# Fitting an antibody to ribosomal protein bL12c

How can a binder satisfy charged and greasy side chains that lie side by side? This site on large ribosomal subunit protein bL12c mixes lysine, arginine and glutamate with leucine, isoleucine and valine, so covering its hydrophobic patches risks burying a charge without a partner.

Target: MTEKISTLIDELKTLTLLEAAELVKAIEETFDVDASAGGGVMMMSGGTTTSEENASGEEKTEFDVSLDEVPKDKKISILKIVRSLTELGLKEAKEVVENTPKVIQEGLTKSAAEEAKKVLEEAGAVVTLK

Starting antibody Fv: VH: EVQLVQSGPELKKPGASVKVSCKASGYTFTVYLMNWVRQAPGQGLEWMGWISANKGTPTYADDFKGRFVFSLDTSVSTAYLQISSLKAEDTAVYYCERSGFDSNWGQGTLVTVSS VL: DIQVTQSPSSLSASVGDRVTITCITSTDEDSLINWYQQKPGKVPKLLISGDDDLQPGVPSRFSGSGSGTDFTLTISSLQPEDVATYYCLQLGDNTLTFGQGTKVEIK

The predicted pose of the binder on its target:
């Protein structure tokens, strides 16, 4: 934490409730952010409440992890994760990260696939389980 | 929290075999590669190789192709290192290590080979 | 065979000194380098991963730099708790290779 950040925190601690409200408003205007959009319960529409057709209990037991998108500024970070999850060499891992979409792991259990997806997404990747 | 707990120290005679275990917890075992690293007394670290926990396929560094065998038992989230035909120069601490964004090491297993 | 030459093999410095440790790889290709700290009697600890990423909880006096075949770990102001052996690890194409280690002591 830099000296600037520490100083800002100290200043924020001194604000009255009114001043804090004004700061929030100014931040919204400065960044053109509308906090009044509010958090209602967001529901997916499109007939999901009555869809019974595919609830037959067809459950996958094996999943593939597909690396679908890698942001340009996150390539190195995602490369390191790919190297920890796979047997790919450095050159192969670079090629995968640069030529998405690519399946990088196959035949994982649901829990393993979800963890692989989670760690790749935390690094900034877009990941699909297939 | 991620933990790698290794089996206890071993005292062996030349020519014997040893099997070191590394039990993983705190993460999904089959997601990550598992590395094995050796450190002889007073010496530096040596990468021995890795094993793919999802495929069960090992990769060995050149100096460790032969008497060293990596294996897994995914039902108990455990990796194994087996060393056959033990030699005095195999005396070392053996570590398992899970790499990734972070790095987690087992506590090490001292294998002593003495006549 | 990939070789990693780490220098110096040992050094002794005063508290507050700037310390640099170098790691030179034998490959012509760009590499990623991890840096590890091993205190006496302890397991190794990752300090810096590949692209100079300082691990959480590692003091900011540690930094990594370099590219190609030449890489450096820097301790900007040596502290007593930094007494340890430091290792670089080259993340090669199909192999990983540790440097020989650098033992850091306080004068």
């Amino acid at each position: 934490m830099t000296e600037k950040i520490s100083t800002l925190i100290d200043e924020l601690k001194t604000l009255t409730l009114l001043e804090a409200a004004e700061l929030v408003k100014a931040i919204e205007e400065t960044f053109d952010v509308d906090a009044s959009a509010g958090g209602g319960v967001m529901m997916m529409s499109g007939g999901t409440t009555t869809s019974e057709e595919n609830a037959s209990g067809e459950e996958k037991t094996e999943f593939d992890v597909s690396l679908d998108e890698v942001p340009k500024d996150k390539k190195i970070s995602i490369l390191k994760i790919v190297r920890s999850l796979t047997e790919l060499g450095l050159k192969e891992a670079k090629e995968v990260v640069e030529n998405t979409p690519k399946v990088i792991q196959e035949g994982l259990t649901k829990s393993a696939a979800e963890e692989a997806k989670k760690v790749l997404e935390e690094a900034g990747a877009v990941v699909t389980l297939k | 929290e991620v933990q790698l707990v290794q089996s206890g120290p071993e005292l062996k005679k030349p020519g014997a075999s040893v099997k070191v275990s590394c039990k993983a917890s705190g993460y999904t075992f089959t997601v990550y590669l598992m590395n094995w690293v050796r450190q002889a007394p007073g010496q530096g670290l040596e990468w021995m190789g890795w094993i793919s926990a999802n495929k069960g396929t090992p990769t060995y560094a050149d100096d460790f192709k032969g008497r060293f065998v990596f294996s897994l038992d995914t039902s108990v989230s455990t990796a194994y290192l087996q060393i056959s035909s033990l030699k005095a120069e195999d005396t070392a601490v053996y570590y398992c290590e899970r790499s990734g964004f972070d790095s987690n090491w087992g506590q090490g297993t001292l294998v002593t080979v003495s006549s | 065979d990939i070789q990693v030459t780490q220098s110096p093999s040992s050094l002794s410095a005063s508290v507050g000194d700037r310390v640099t440790i170098t790691c030179i790889t034998s490959t012509d290709e760009d590499s990623l380098i991890n840096w590890y700290q091993q205190k006496p009697g302890k397991v190794p600890k990752l300090l810096i991963s590949g692209d100079d990423d300082l691990q959480p909880g590692v003091p900011s006096r540690f930094s990594g730099s370099g590219s190609g075949t030449d890489f450096t770990l820097t301790i900007s102001s040596l502290q007593p708790e930094d007494v340890a052996t430091y290792y670089c690890l080259q993340l090669g194409d199909n192999t990983l290779t540790f440097g020989q280690g650098t033992k850091v002591e306080i004068k």

All structures and outcomes here are computer predictions, not measurements. H: and L: mark the binder's heavy and light chains, and unprefixed residues belong to the target. Numbering is sequential along each chain. Each trial modifies, and is compared with, the best design so far.

## 1. What does L:Ser31Asp + L:Leu32Tyr + L:Asp53Ile + L:Leu91Ile do?

Result: It comes out far behind in the prediction. L:Asp53 had formed a salt bridge with Lys80, which isoleucine cannot do, and the other three residues had grazed Leu90. The variant has no reliable pose, so the cause cannot be traced.

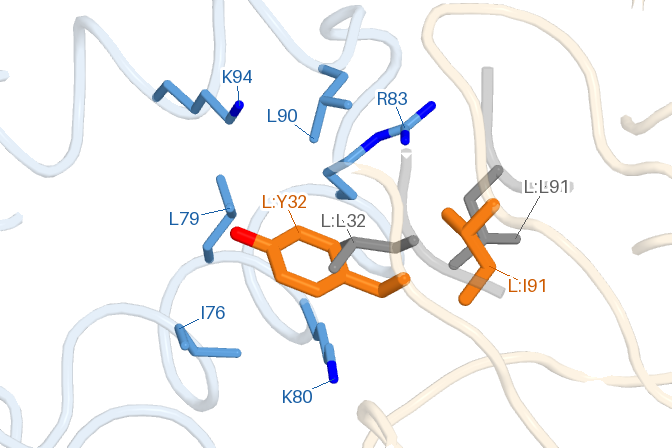
L:Leu32Tyr and L:Leu91Ile near Lys80, Arg83 and Leu90, with old side chains gray, new ones orange and target residues blue. Each close-up shows one of several predicted models, with close polar atoms joined by dashes; some don't hold up in repeat predictions, and the text doesn't count them.

## 2. How does H:Ser52Asn + L:Asp30Gln fare?

Result: Predicted binding is about unchanged, and neither mutation is kept. H:Asn52 adds a hydrogen bond to Glu87, which serine only rested against. L:Gln30, like the aspartate, merely brushes Leu90 and Lys94.

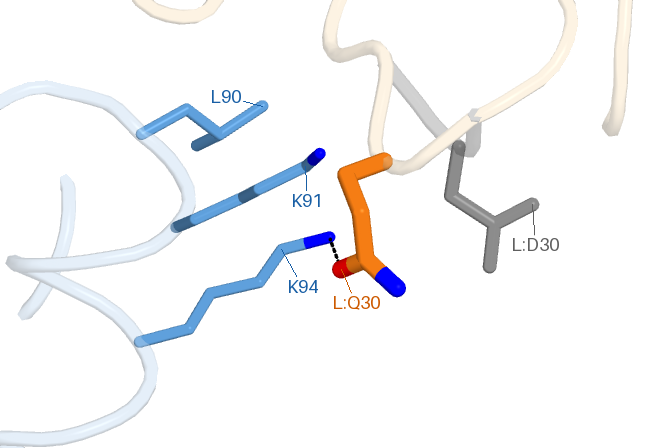
L:Asp30Gln near Leu90, Lys91 and Lys94, with the old binder laid onto the new pose.

## 3. What follows from H:Gly100Tyr + L:Gly92Leu?

Result: The pair is expected to hurt. H:Tyr100 gains packing on Arg83, but position L:92 loses its backbone hydrogen bond to that residue, and L:Asp93 loses its backbone pairing with Leu90. Added bulk may disturb the close approach of CDR-L3.

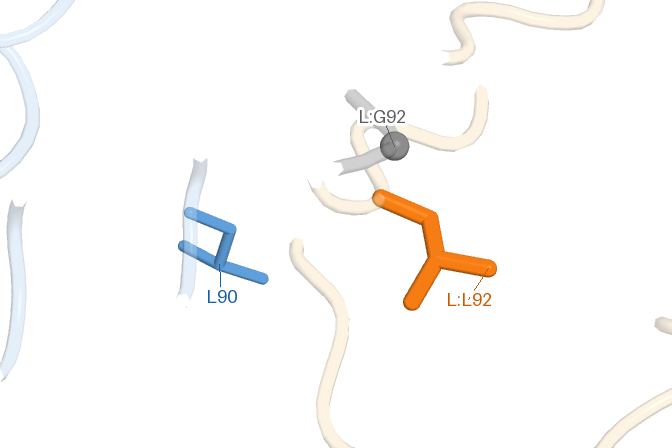
L:Gly92Leu beside Leu90.

## 4. What about H:Leu33His + L:Asp53Gln?

Result: The prediction puts it far behind, with no dependable pose. H:Leu33 had packed on Thr86 and paired backbones with Ser84, while L:Asp53 had supplied a countercharge to Lys80. Either change could be responsible.

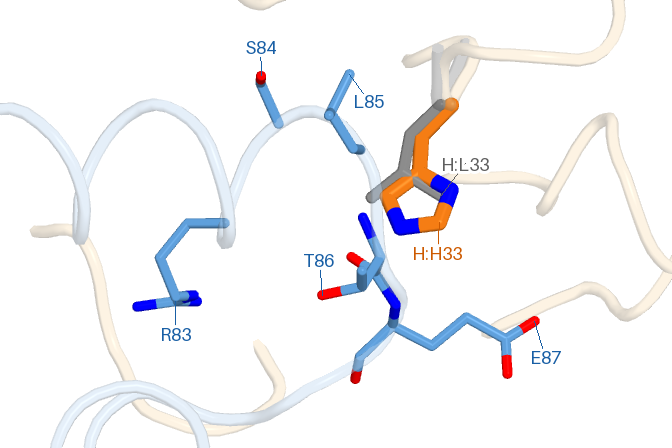
H:Leu33His laid onto the earlier design's pose, near Ser84, Thr86 and Glu87.

## 5. What does H:Tyr32Phe + L:Leu91Glu change?

Result: It comes out ahead in the prediction, and both mutations are carried forward. In CDR-L3, a leucine that hardly met Arg83 becomes a glutamate forming salt bridges with both Lys80 and Arg83. Without its hydroxyl, the H:32 ring keeps Leu85 and also reaches Glu115 and Val119. Both changes plausibly suit their surroundings, though their shares are unknown.

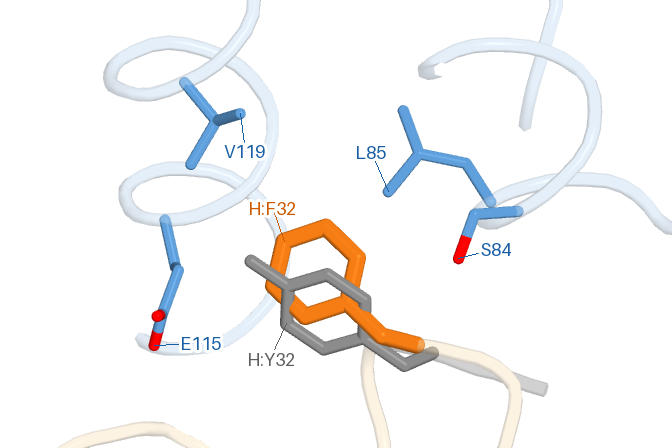
H:Tyr32Phe among Leu85, Glu115 and Val119.

## 6. How does H:Thr28Ile + L:Asp93Gly compare?

Result: These mutations are expected to hurt. H:Ile28 packs on Ser111 and Glu115 but lacks threonine's hydrogen bonds to Glu115. L:Gly93 pairs backbones with Leu90 but gives up aspartate's side-chain bonds to the backbone of Leu90 and Lys91. H:Phe101 also loses contact with Ser84 and Val119.

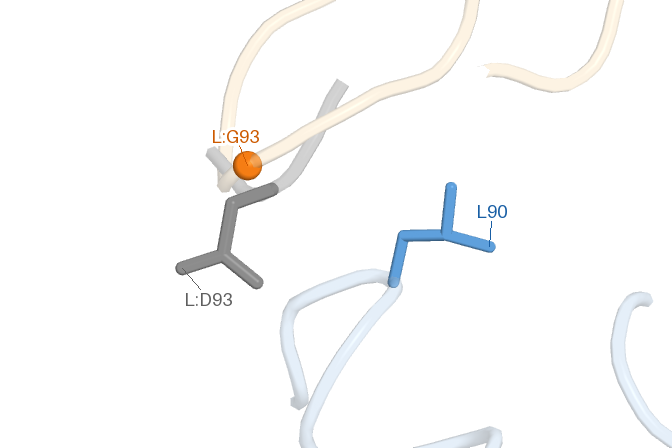
L:Asp93Gly beside Leu90, with the old binder laid onto the new pose.

## 7. What happens with H:Phe101Leu + L:Asp93Gly?

Result: The variant falls behind in the prediction. In CDR-H3, the smaller leucine keeps Ile81 and Val119 but lets go of Lys80 and Ser84. Glycine again removes the aspartate's hydrogen bonds, and new bonds elsewhere apparently do not compensate.

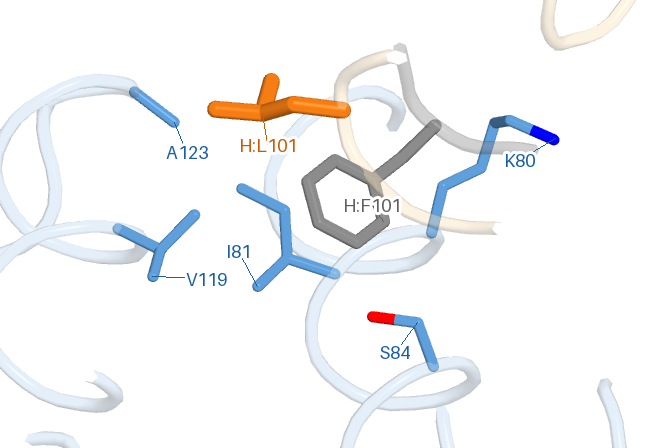
H:Phe101Leu near Lys80, Ile81, Ser84 and Val119.

## 8. What is the effect of H:Phe32Gly + H:Phe101Ile?

Result: It is expected to hurt badly. H:Gly32 scarcely reaches Leu85, and H:Ile101 retains only Ile81. Both rings had covered Val119, so removing them together probably leaves this hydrophobic patch underfilled.

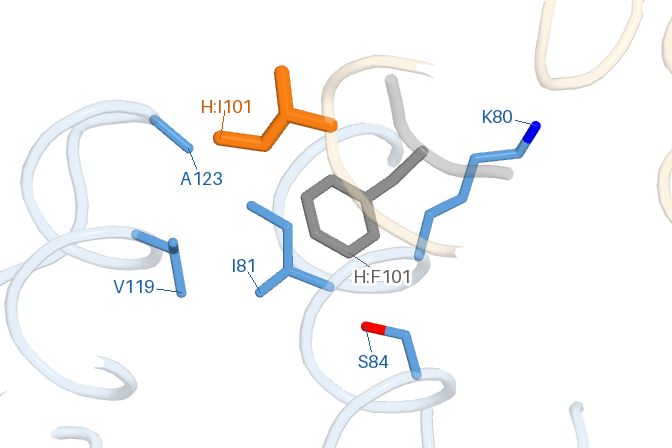
H:Phe101Ile near Lys80, Ile81, Ser84 and Val119.

## 9. Where does H:Thr28Trp + H:Leu33Phe land?

Result: It lands behind in the prediction. H:Trp28 lies against Ser111 and Glu115 without threonine's hydrogen bonds. H:Phe33 still touches Glu87 but loses the backbone bonds to Ser84, suggesting that the ring fits this spot poorly.

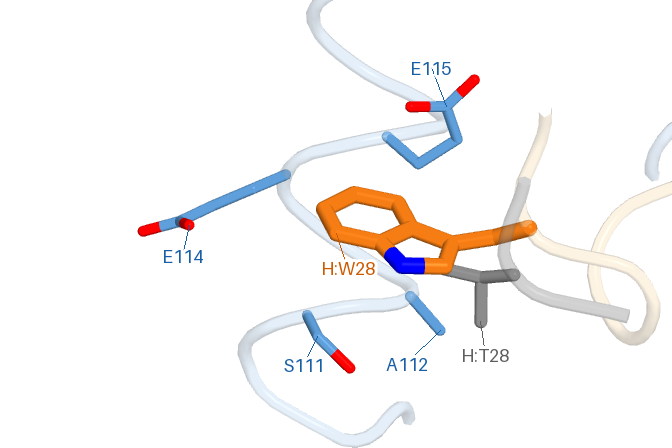
H:Thr28Trp near Ser111, Ala112 and Glu115.

## 10. What does H:Thr28Ile + L:Asn94Tyr bring?

Result: The pair is expected to help and joins the best design so far. L:Asn94 had only skimmed the target, whereas tyrosine packs on Gly89 and hydrogen-bonds to its backbone. H:Ile28 makes the same contacts as in trial 6, which hints that the tyrosine matters, though neither mutation is tested alone.

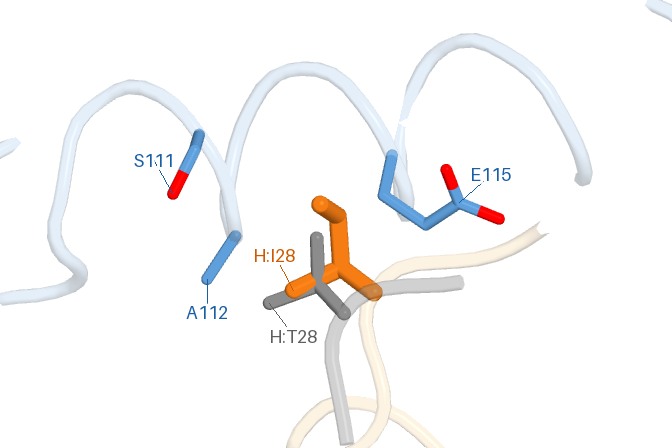
H:Thr28Ile near Ser111, Ala112 and Glu115.

## 11. How does H:Ser99Pro + H:Asp102Pro turn out?

Result: The prediction leaves it behind. H:Pro99 turns a glancing contact with Ser84 into packing, while position H:102 stays clear of the target. Between them, H:Gly100 loses its backbone bond to Lys80 and H:Phe101 leaves Ser84. Two prolines together may overconstrain the loop.

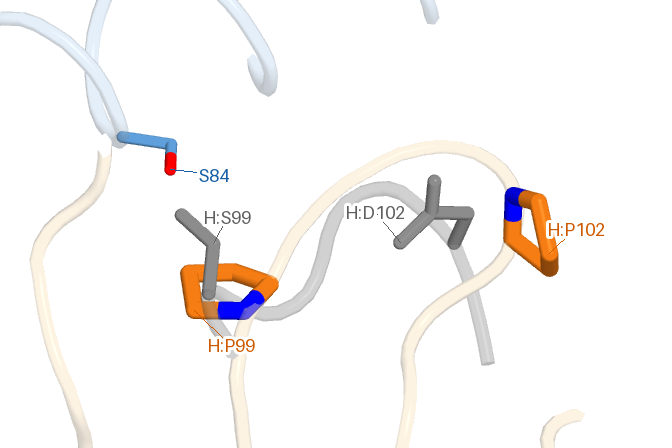
H:Ser99Pro and H:Asp102Pro, with Ser84.

## 12. What comes of H:Ser52Ile + L:Gly50Pro?

Result: This combination is expected to hurt. H:Ile52 packs on Thr86 and Glu87 but cannot replace the hydrogen bond that serine now makes to Glu87. L:Pro50 presses on Ile76, which glycine only grazed, while L:Leu32 loses that contact. The exchange seems to cost more in polar bonding than it gains in packing.

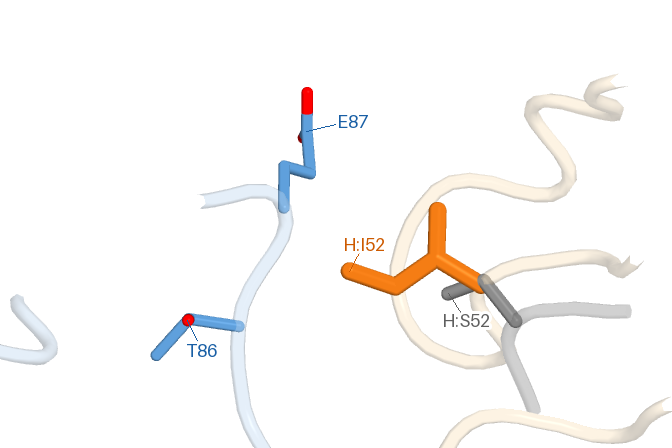
H:Ser52Ile beside Thr86 and Glu87.

## 13. What does H:Ser52Asn + H:Ser99Pro + H:Phe101Leu + L:Asp93Gly do?

Result: It comes out ahead in the prediction, and all four are kept. H:Asn52 preserves the bond to Glu87, H:Pro99 packs on Ser84, and H:Leu101 holds Ile81 while shifting toward Ser77. L:Gly93 trades side-chain bonds for backbone pairing with Leu90.

Each mutation appeared earlier in a variant that was not kept, so their value seems to depend on context. The contacts alone do not explain the gain.

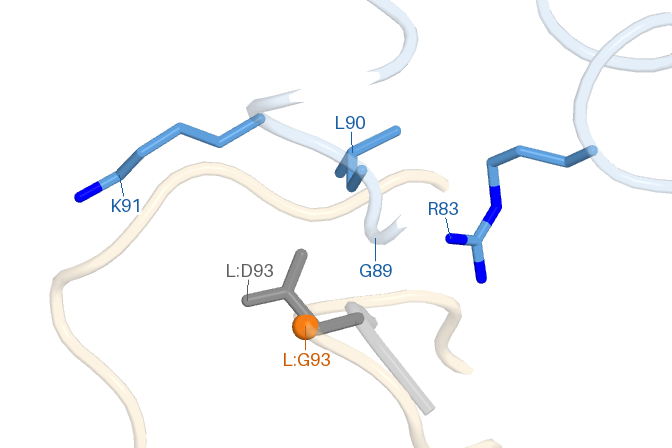
L:Asp93Gly near Arg83, Gly89, Leu90 and Lys91.

## 14. How does H:Leu33Arg + H:Gly100Asp perform?

Result: It drops far behind in the prediction. H:Arg33 keeps the backbone pairing with Ser84 but loses leucine's packing on Leu85 and Thr86, and its positive charge sits close to Arg83, probably repelling it. H:Asp100 finds no lasting contact, and its neighbours in CDR-H3 lose packing.

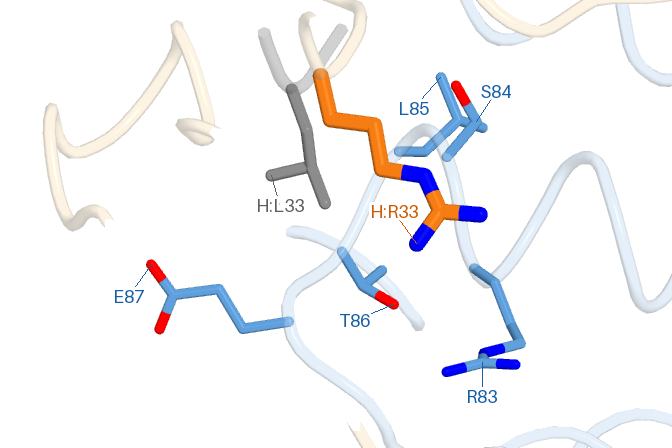
H:Leu33Arg near Arg83, Ser84, Leu85 and Thr86.

## 15. What about L:Ser49Arg + L:Thr95Leu?

Result: The pair is expected to hurt. Framework residue L:Ser49 had hydrogen-bonded to Lys80. Arginine also engages that lysine, but L:Asn34 and L:Glu91 lose their bonds to it, and a new salt bridge from L:Asp53 apparently cannot make up for them. L:Leu95 loses threonine's faint contact with Arg83.

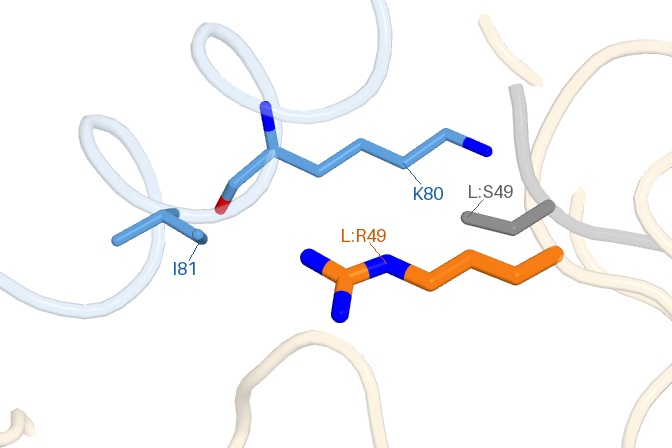
L:Ser49Arg beside Lys80 and Ile81.

## 16. What happens with H:Asn54Ile + L:Leu32Gln?

Result: It comes out far behind in the prediction. H:Ile54 packs on Leu108, which asparagine only brushed. However, the polar L:Gln32 keeps only Leu90 of leucine's two partners, losing Leu79, and Lys80 again parts from L:Asn34 and L:Glu91. The light-chain losses are the likelier cause.

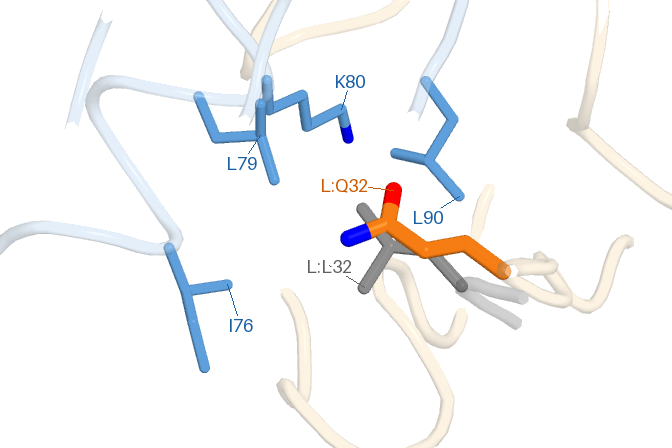
L:Leu32Gln near Leu79, Lys80 and Leu90.

## 17. What does H:Asn54Arg + L:Asp53Ile change?

Result: It is expected to help, and both mutations are kept. H:Arg54 packs on Leu108, improving on asparagine's light touch. L:Asp53 by now only grazes Ser77, and isoleucine packs on both Ile76 and Ser77. Unlike in trial 1, there is no salt bridge here to lose, which may explain why a hydrophobic residue fits.

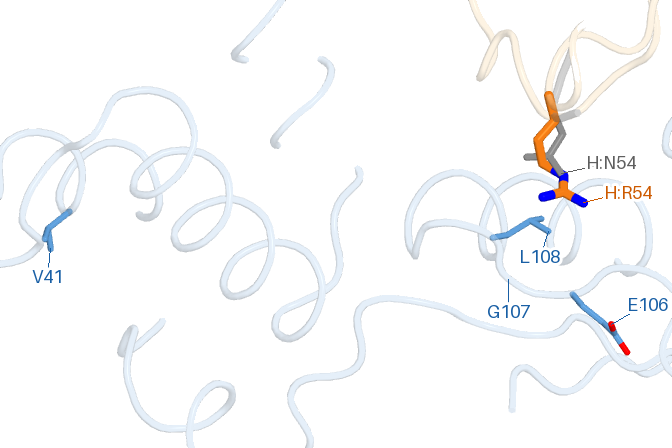
H:Asn54Arg near Glu106, Gly107 and Leu108.

## Which design is best overall?

The design from trial 17 comes out far ahead of the start in the prediction, with a confidently modelled interface. It carries H:Thr28Ile + H:Tyr32Phe + H:Ser52Asn + H:Asn54Arg + H:Ser99Pro + H:Phe101Leu + L:Asp53Ile + L:Leu91Glu + L:Asp93Gly + L:Asn94Tyr.

Final design: VH: EVQLVQSGPELKKPGASVKVSCKASGYIFTVFLMNWVRQAPGQGLEWMGWINARKGTPTYADDFKGRFVFSLDTSVSTAYLQISSLKAEDTAVYYCERPGLDSNWGQGTLVTVSS VL: DIQVTQSPSSLSASVGDRVTITCITSTDEDSLINWYQQKPGKVPKLLISGDDILQPGVPSRFSGSGSGTDFTLTISSLQPEDVATYYCLQEGGYTLTFGQGTKVEIK

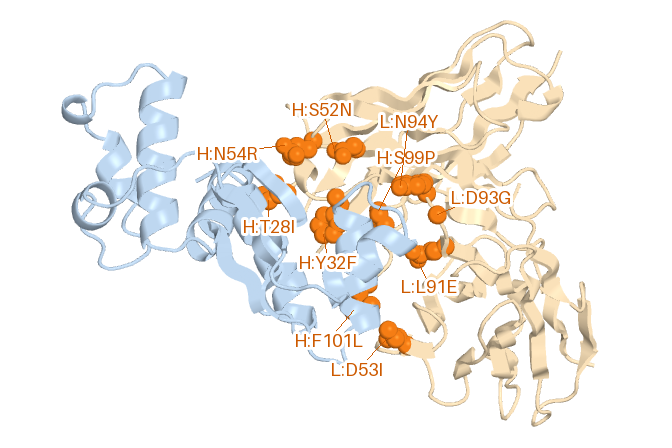
The final complex, with the target pale blue, the binder pale orange and side chains that differ from the start as orange spheres.

## What does this target want from a binder?

Because mutations came in groups, preferences at single positions are inferences. The predictions favor an acid at L:91 bridging Lys80 and Arg83, supported by hydrogen bonds to Lys80 from L:Asn34 and L:Ser49. Glu87 suits a small hydrogen-bond donor at H:52.

Around these polar contacts, they favor hydrophobic cover: H:Phe32 on Leu85 and Val119, H:Leu101 on Ile81, L:Leu32 on Leu90, and L:Ile53 on Ile76 once Lys80 has other partners. H:Leu33 and L:Gly93 pair backbones with Ser84 and Leu90, while L:Tyr94 covers the loop at Gly89.

The predictions disfavor positive charge beside Lys80 or Arg83, rings at H:33, bulk at H:100 and L:92 together, a polar replacement for L:Leu32, and stripping the hydrophobic cover from H:32 and H:101 at once.